# Changes to a minibinder against a STAS domain-containing protein

The target was a STAS domain-containing protein from Mycobacteriaceae.

Target sequence: MTFRRPRTRRRHRDRARFVCRVEHSTTIVAVRGDIDGSNAYDLLQEARGRTVIRHAPLILDLTAVTFLGADGLRTLLAISRRHASTAPPWIVVPGRAASRLLQIGDTARQIPTAESVHEALTILFWDDLVNG

Starting binder: DLKEMFKAFYERVDSGSISEEEFDEFLDRFIKALRKALSKSGGSEDTEEKARRMAKKLRKYFKYLKSQKQ

Predicted structure:
Amino acid sequence: MTFRRPRTRRRHRDRARFVCRVEHSTTIVAVRGDIDGSNAYDLLQEARGRTVIRHAPLILDLTAVTFLGADGLRTLLAISRRHASTAPPWIVVPGRAASRLLQIGDTARQIPTAESVHEALTILFWDDLVNG
Amino acid sequence: DLKEMFKAFYERVDSGSISEEEFDEFLDRFIKALRKALSKSGGSEDTEEKARRMAKKLRKYFKYLKSQKQ
């Protein structure tokens, strides 16, 4: 009789990778791969940790995302709805895959976007300069 | 308009075509315009300290942006 240890594998992490860096006091979370129902909660927790808990401006860089499903869109909308006016600002850089879904699903334009990380940094800096 | 001046300066620096002399000149003109706009809106001791802080942030930001284009 052979006994095997249970496998503890994080299947949602295999579909996407989250890489974090800091530029000019702004946190950039870059996402690579697919965002669906298996890992959308991880995206929410990354964004919540950066904007609410740590009080830091956030860029979500989705330019390397190959698929963004309805659960991913719901997550971005939930982040937007929970964003207090006193919290640090955030911006999404959607890339091609996310841009099409946002055009269809974010008709009220609740999710702030920029065309590049450089543009996002500029917008956030201007907002900090004027409002900080 | 300060926002339009900011965009123009950013595009100039981001293009990589700005000389050191032009960079210094634009930065100084922008900071002067910023101080003038702030004095019109408030005219308090907090206004001058805010202007100094914003100017320092602006200098740091544009020097960083320029270094990325070298």
């Amino acid at each position: 009789m052979t006994f095997r240890r249970p496998r503890t594998r994080r299947r949602h992490r295999d579909r996407a990778r989250f890489v974090c860096r800091v530029e000019h006091s702004t946190t950039i979370v870059a996402v690579r791969g697919d965002i669906d129902g298996s890992n959308a909660y991880d995206l929410l927790q990354e964004a919540r940790g950066r904007t609410v808990i740590r009080h830091a401006p956030l860029i979500l860089d989705l330019t390397a995302v190959t698929f963004l499903g309805a659960d991913g869109l719901r997550t971005l909308l939930a982040i937007s709805r929970r964003h207090a006016s006193t919290a640090p600002p955030w911006i999404v850089v959607p890339g091609r895959a996310a841009s099409r879904l946002l055009q269809i699903g974010d008709t009220a334009r609740q999710i702030p976007t920029a065309e590049s990380v450089h543009e996002a940094l500029t917008i956030l800096f201007w907002d900090d300069l004027v409002n900080g | 308009d300060l926002k339009e001046m900011f965009k123009a300066f950013y595009e100039r620096v981001d293009s990589g075509s700005i000389s050191e002399e032009e960079f210094d000149e634009f930065l100084d003109r922008f900071i002067k315009a910023l101080r003038k706009a702030l004095s019109k809106s408030g005219g308090s001791e907090d206004t001058e300290e805010k202007a100094r802080r914003m100017a320092k942030k602006l200098r740091k930001y544009f020097k960083y942006l320029k270094s990325q284009k070298q």

All structures and binding effects described here were predicted by computation, and none was measured.

## Round 1: D14M

Asp14, in the binder's first helix, had no lasting contact with the target. Changing it to methionine was computed to be favorable. Met14 rested against the target's His118, and the binder's Tyr61 gained contact with target Thr122, including a hydrogen bond to its backbone. A longer, flexible, nonpolar side chain probably covered a ring that aspartate had left exposed. D14M entered the running best.

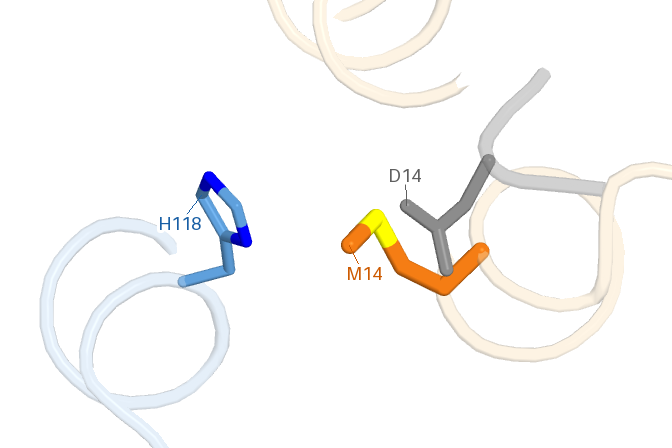
D14M beside target His118, with the old side chain in gray, the new one in orange and target residues in blue. Throughout, dashed lines are the polar contacts of just the one model drawn; some don't hold up in repeat predictions, and the text doesn't count them.

## Round 2: M54I

Met54, in the binder's third helix, lay against the target's Leu129. With isoleucine there, the design ranked lower than the running best and could not be placed reliably on the target. Isoleucine is also hydrophobic, but being shorter and branched near the backbone, it may have lacked methionine's reach and flexibility.

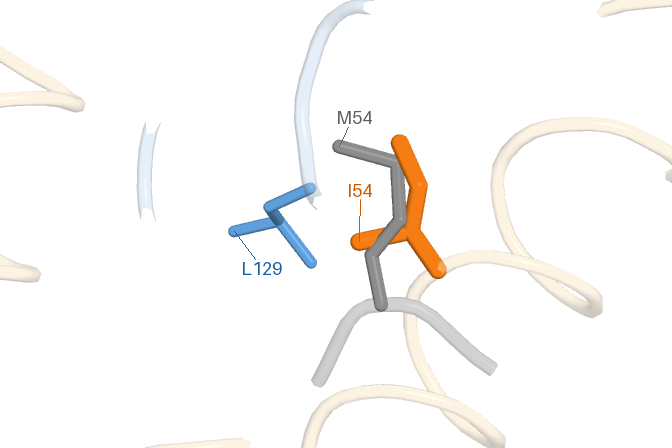
M54I near target Leu129.

## Round 3: Q68E

Near the end of the binder's third helix, Gln68 only grazed the target's Glu23 and His118. Glutamate outperformed it in silico. Glu68 made fuller contact with His118, although it also put a negative charge near Glu23. The gain at the histidine, a plausible partner for a carboxylate, apparently outweighed any repulsion. Q68E joined D14M in the running best.

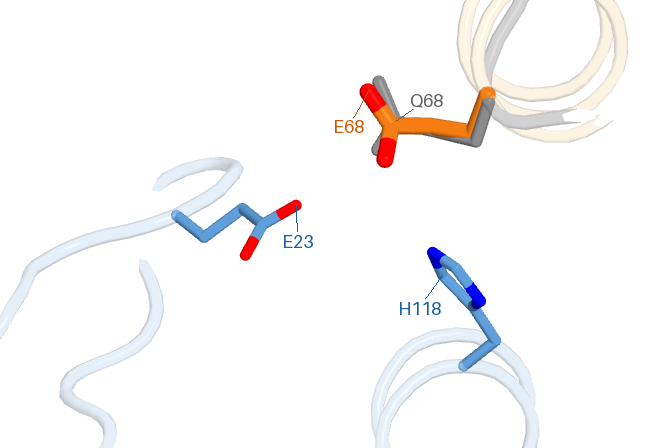
Q68E with target Glu23 and His118.

## Round 4: Y10F

The binder's Tyr10, in the first helix, touched target His118, Glu119 and Thr122 and formed a hydrogen bond to the Glu119 backbone. The predicted effect of removing its hydroxyl was negative. The binder shifted, bringing Phe10 against Leu121, Thr122 and Phe125. Binder Tyr61 lost its bond to the Thr122 backbone, while binder Lys57 gained one to the backbone of target Asp128. The hydroxyl had probably helped hold the binder in register along the target helix.

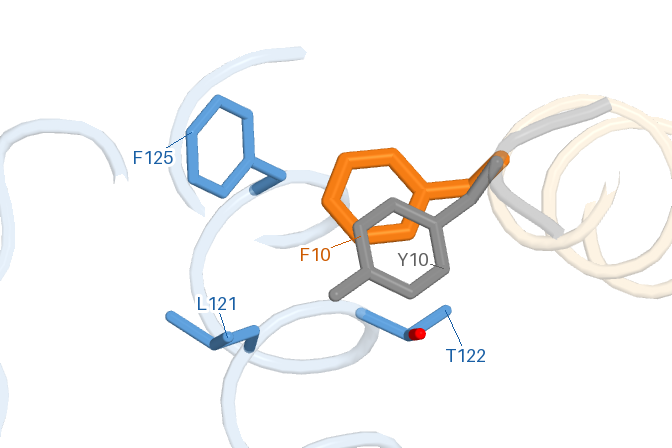
Y10F with target Leu121, Thr122 and Phe125, showing the old binder laid onto the new pose.

## Round 5: F6A

Phe6, on the binder's first helix, nestled against the target's Thr122, Phe125 and Trp126. Trimming it to alanine was computed to be highly unfavorable, and no dependable binding arrangement emerged. A methyl group presumably left empty the space that the ring had filled beside two target aromatics.

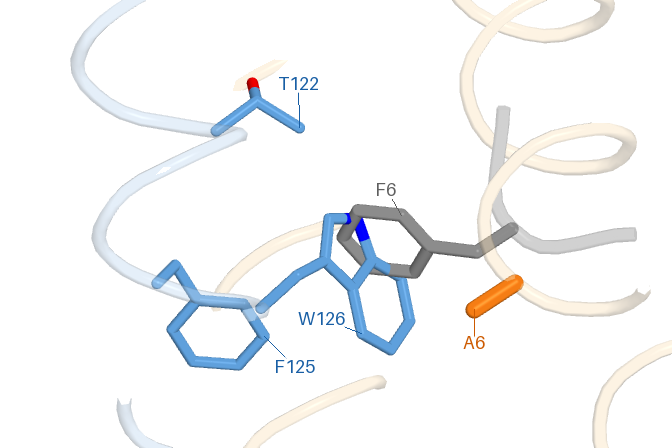
F6A with target Thr122, Phe125 and Trp126.

## Round 6: F6I

Isoleucine was next to replace the binder's Phe6 at target Thr122, Phe125 and Trp126. This variant ranked far lower than the running best, and its position on the target was uncertain. Isoleucine offers more hydrophobic bulk than alanine, but its branched shape was probably a poor substitute for a flat ring.

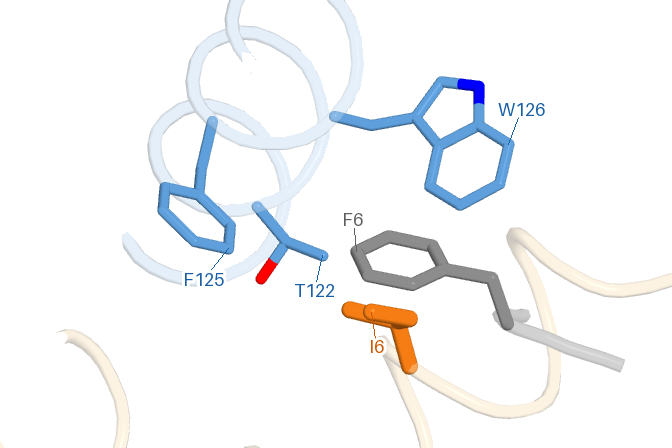
F6I beside target Thr122, Phe125 and Trp126.

## Round 7: M14Y

The binder's Met14, which covered target His118, became tyrosine. The design underperformed badly in silico. Tyr14 still touched His118, but binder Tyr10 lost its hydrogen bond to the target's Glu119 backbone, and binder Tyr64 and Glu68 drew away from target Glu23. The rigid, bulky ring may have reached the histidine only by disturbing its neighbors.

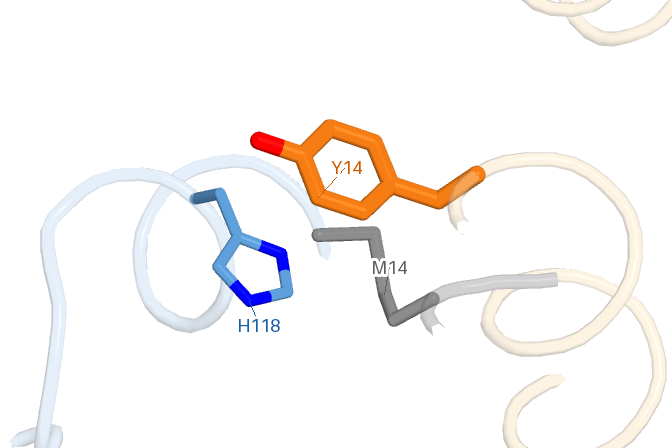
M14Y next to target His118.

## Round 8: M54Q

Glutamine, similar in length but polar, replaced the binder's Met54 against target Leu129. The predicted effect was strongly negative. Gln54 kept that contact and added a hydrogen bond to the Leu129 backbone. Elsewhere, binder Tyr10 lost side-chain packing with target His118 and Glu119, and binder Phe30 lost touch with target Trp126. The new bond probably did not repay the cost of pressing an amide against a nonpolar side chain.

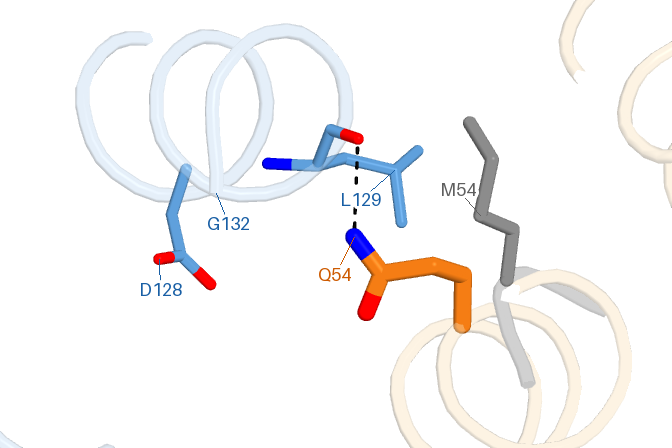
M54Q with target Asp128, Leu129 and Gly132.

## Round 9: M14N

Asparagine took the place of the binder's Met14 over target His118, and the design ranked much lower. Like the original aspartate, Asn14 found no stable partner on the target. Binder Tyr64 and Glu68 again moved away from target Glu23. Together, the variants suggested that this position needed length and nonpolar surface without the bulk of a ring.

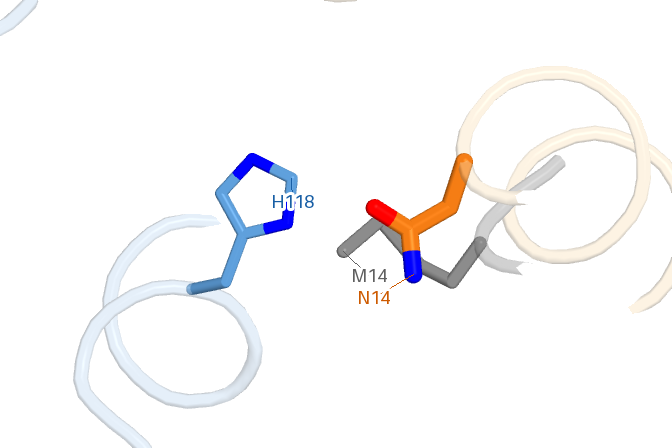
M14N near target His118.

## Round 10: Y61V

Tyr61, in the binder's third helix, contacted target His24, Thr122 and Phe125, with hydrogen bonds to both the backbone and side chain of Thr122. A change to valine was computed to be very unfavorable, leaving the docking in doubt. Valine was likely too short to span these residues, and its side chain could form neither bond.

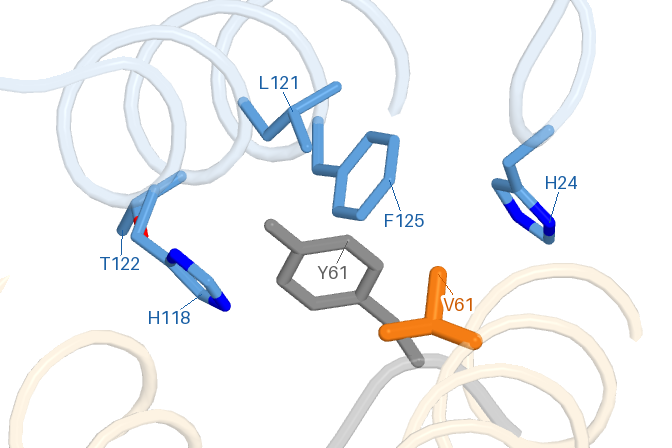
Y61V among target His24, His118, Leu121, Thr122 and Phe125.

## Round 11: F6L

This round put leucine in place of the binder's Phe6, the ring lying against target Thr122, Phe125 and Trp126. The variant fell far below the running best in the ranking, with no trustworthy model of the complex. Leucine suits a helix and approaches phenylalanine in size, so the three substitutions pointed to a need for the broad aromatic face itself.

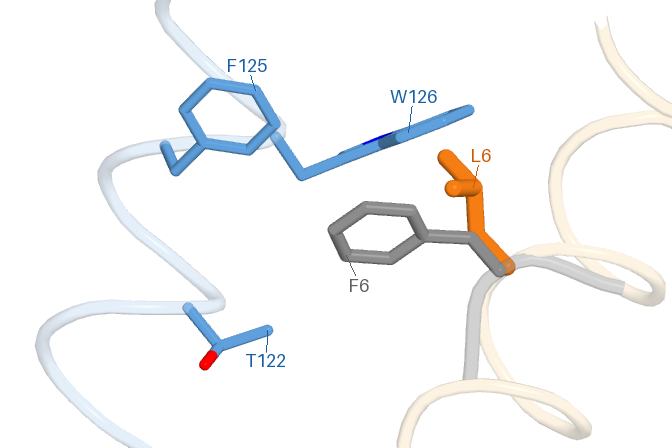
F6L with target Thr122, Phe125 and Trp126, showing the variant laid onto the earlier design's pose.

## Round 12: Y61W

The binder's Tyr61, touching target His24 and Phe125 and hydrogen-bonded to Thr122, was changed to tryptophan. It underperformed by a wide margin in silico, and the prediction did not settle on a clear placement. Aromatic character alone seemed insufficient: the indole is wider and cannot put a polar group where tyrosine holds its hydroxyl.

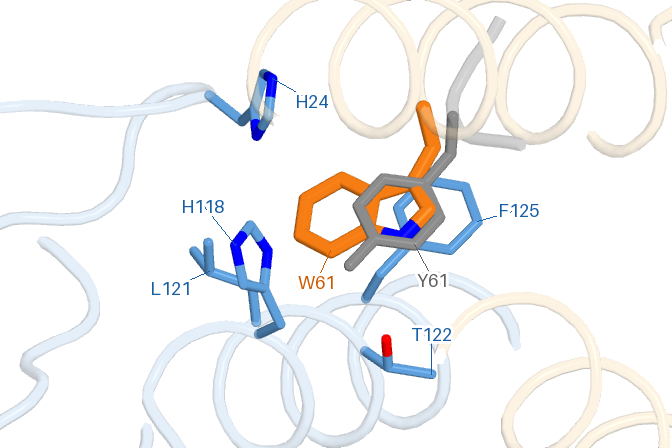
Y61W among target His24, His118, Leu121, Thr122 and Phe125.

## Round 13: M54W

Tryptophan replaced the binder's Met54 at its contact with target Leu129. The predicted effect was sharply negative, and how the variant would sit on the target remained unclear. The large ring may not have fitted. Alongside isoleucine and glutamine, it suggested that methionine worked by being slender, flexible and nonpolar at once.

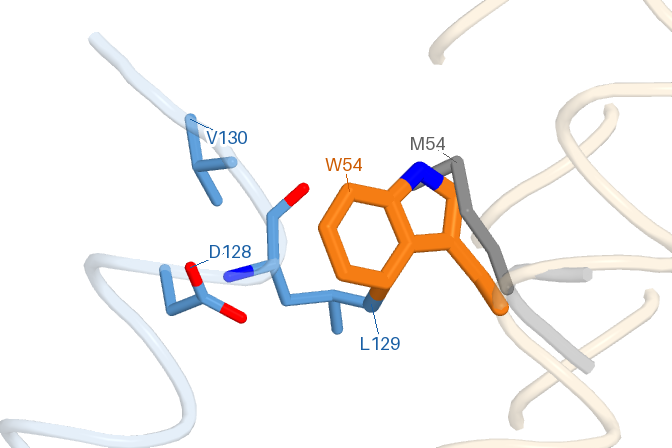
M54W with target Asp128, Leu129 and Val130.

## Round 14: Y61L

Leucine was substituted for the binder's Tyr61, which bridged target His24, Thr122 and Phe125. The design ranked lower, though the drop was smaller than with valine or tryptophan. Leu61 retained His24 and Phe125 but lost Thr122 and both hydrogen bonds. The binder shifted, and its Tyr10 let go of target Glu119. Leucine probably supplied part of tyrosine's nonpolar contact but none of its polar anchoring.

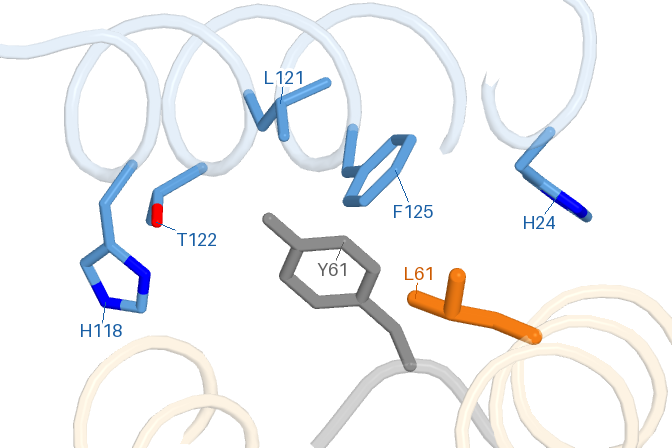
Y61L among target His24, His118, Leu121, Thr122 and Phe125.

## Round 15: L58Y

Leu58, in the binder's third helix, leaned on the target's Phe125. Tyrosine there was computed to be strongly unfavorable. Tyr58 kept Phe125 and reached target Asp128 with a hydrogen bond, but the binder moved. Despite some new contacts along its first helix, its Phe6 lost target Trp126 and its Tyr10 lost target Glu119. The larger side chain seemed to have levered the binder out of its earlier fit.

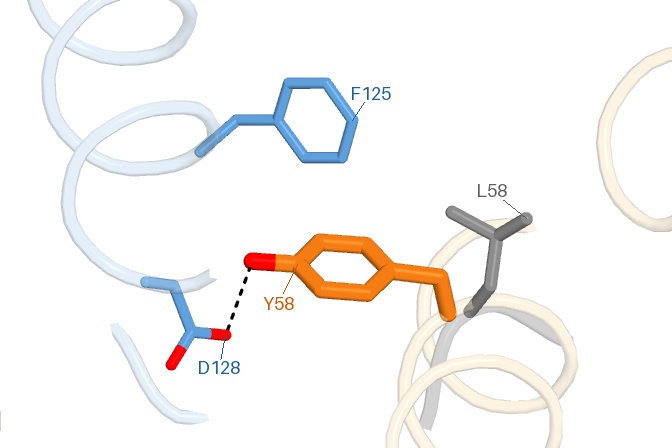
L58Y with target Phe125 and Asp128, showing the old binder laid onto the new pose.

## Round 16: K7W

Lys7, in the binder's first helix, made no consistent contact with the target. With tryptophan in its place, the design outperformed the running best in silico. Trp7 spread across target Glu119, Thr122 and Ile123. Binder Phe30 lost contact with target Trp126, and binder Tyr64 no longer rested on target Glu23, but the surface newly covered by the indole probably more than compensated. K7W was carried forward with D14M and Q68E.

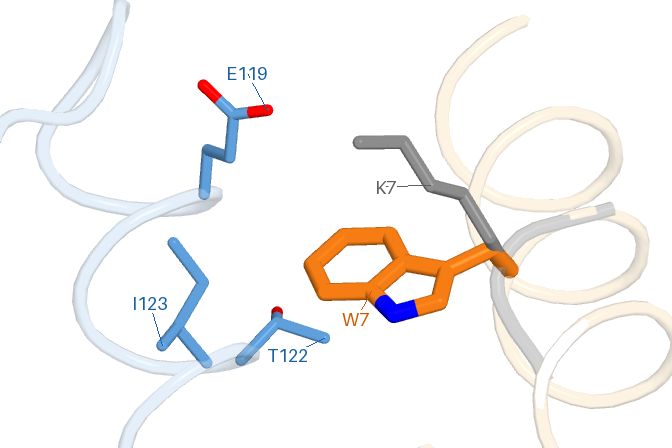
K7W with target Glu119, Thr122 and Ile123.

## Round 17: L65Y

The binder's Leu65, in the third helix, sat against target His118. Changing it to tyrosine sent the design far down the ranking. Tyr65 still met His118, and binder Phe30 regained target Trp126. However, binder Tyr61 and Tyr64 both lost target Leu121, and binder Lys60 lost target His24. The extra bulk may have held this part of the helix away from the target.

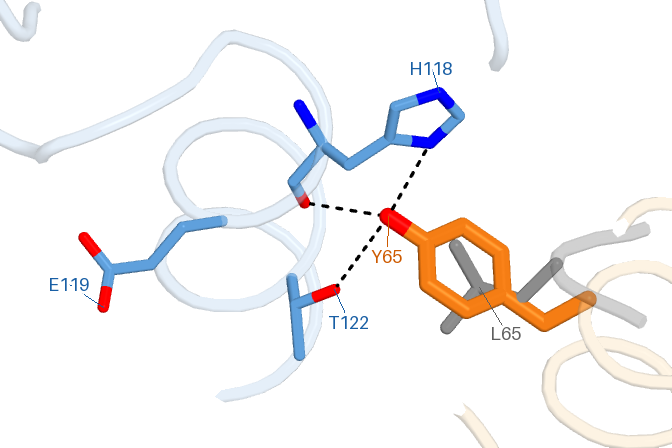
L65Y with target His118, Glu119 and Thr122.

## Round 18: L58V

Valine replaced the binder's Leu58, which in the running best touched target Phe125 and Leu129. The predicted effect was about neutral. Val58 kept both contacts, although neighboring Lys57 lost touch with Leu129. The site appeared to accept a smaller aliphatic residue much more readily than a bulky tyrosine. Leu58 was retained.

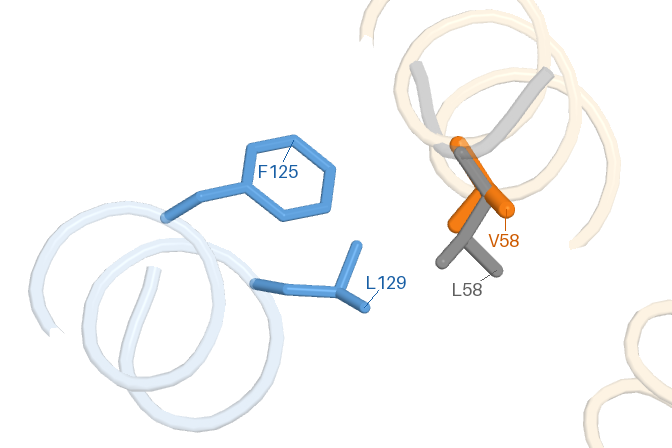
L58V with target Phe125 and Leu129.

## The final design

The best design overall carried K7W+D14M+Q68E. It ranked far higher than the starting binder, and its interface was predicted with confidence. In that model, binder Glu68 formed a hydrogen bond with target His118, and binder Tyr64 formed one with target Glu23.

Final binder: DLKEMFWAFYERVMSGSISEEEFDEFLDRFIKALRKALSKSGGSEDTEEKARRMAKKLRKYFKYLKSEKQ

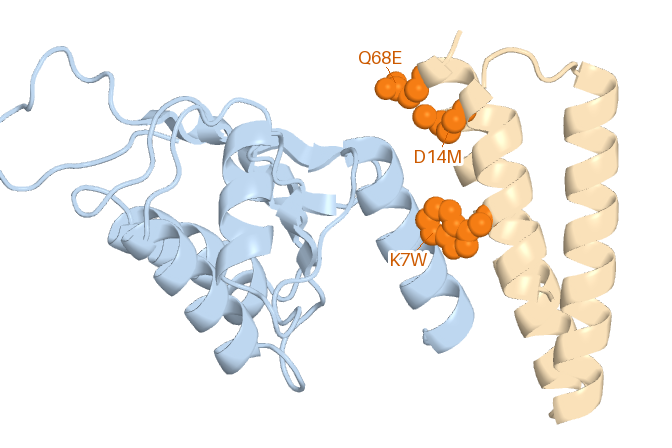
The whole final complex, with the target in pale blue, the binder in pale orange and side chains that differ from the start as orange spheres.

## What the target wants from a binder

The predictions favored a binder whose first and third helices gripped the target's helical stretch from His118 to Leu129, with further contacts at Glu23 and His24. Three binder aromatics appeared central: Phe6 against Thr122, Phe125 and Trp126; Tyr10, bonded to the Glu119 backbone; and Tyr61, bonded to Thr122. Tryptophan at binder position 7 extended the interface over target Ile123.

Around target His118, the models preferred methionine at binder position 14, leucine at 65 and glutamate at 68. Near target Phe125 and Leu129, they favored methionine at binder position 54 and a compact aliphatic residue, leucine or valine, at 58. Binder Lys57 formed a salt bridge with target Asp128, though its importance went untested.

The predictions argued against aliphatic replacements at binder positions 6 and 61, removal of the Tyr10 hydroxyl, and polar amides at 14 and 54. Large rings were disfavored in place of residues that already met the target, at 14, 54, 58, 61 and 65. A new hydrogen bond did not improve predicted binding when established contacts were lost with it, and all three gains came from positions that had previously made little or no contact.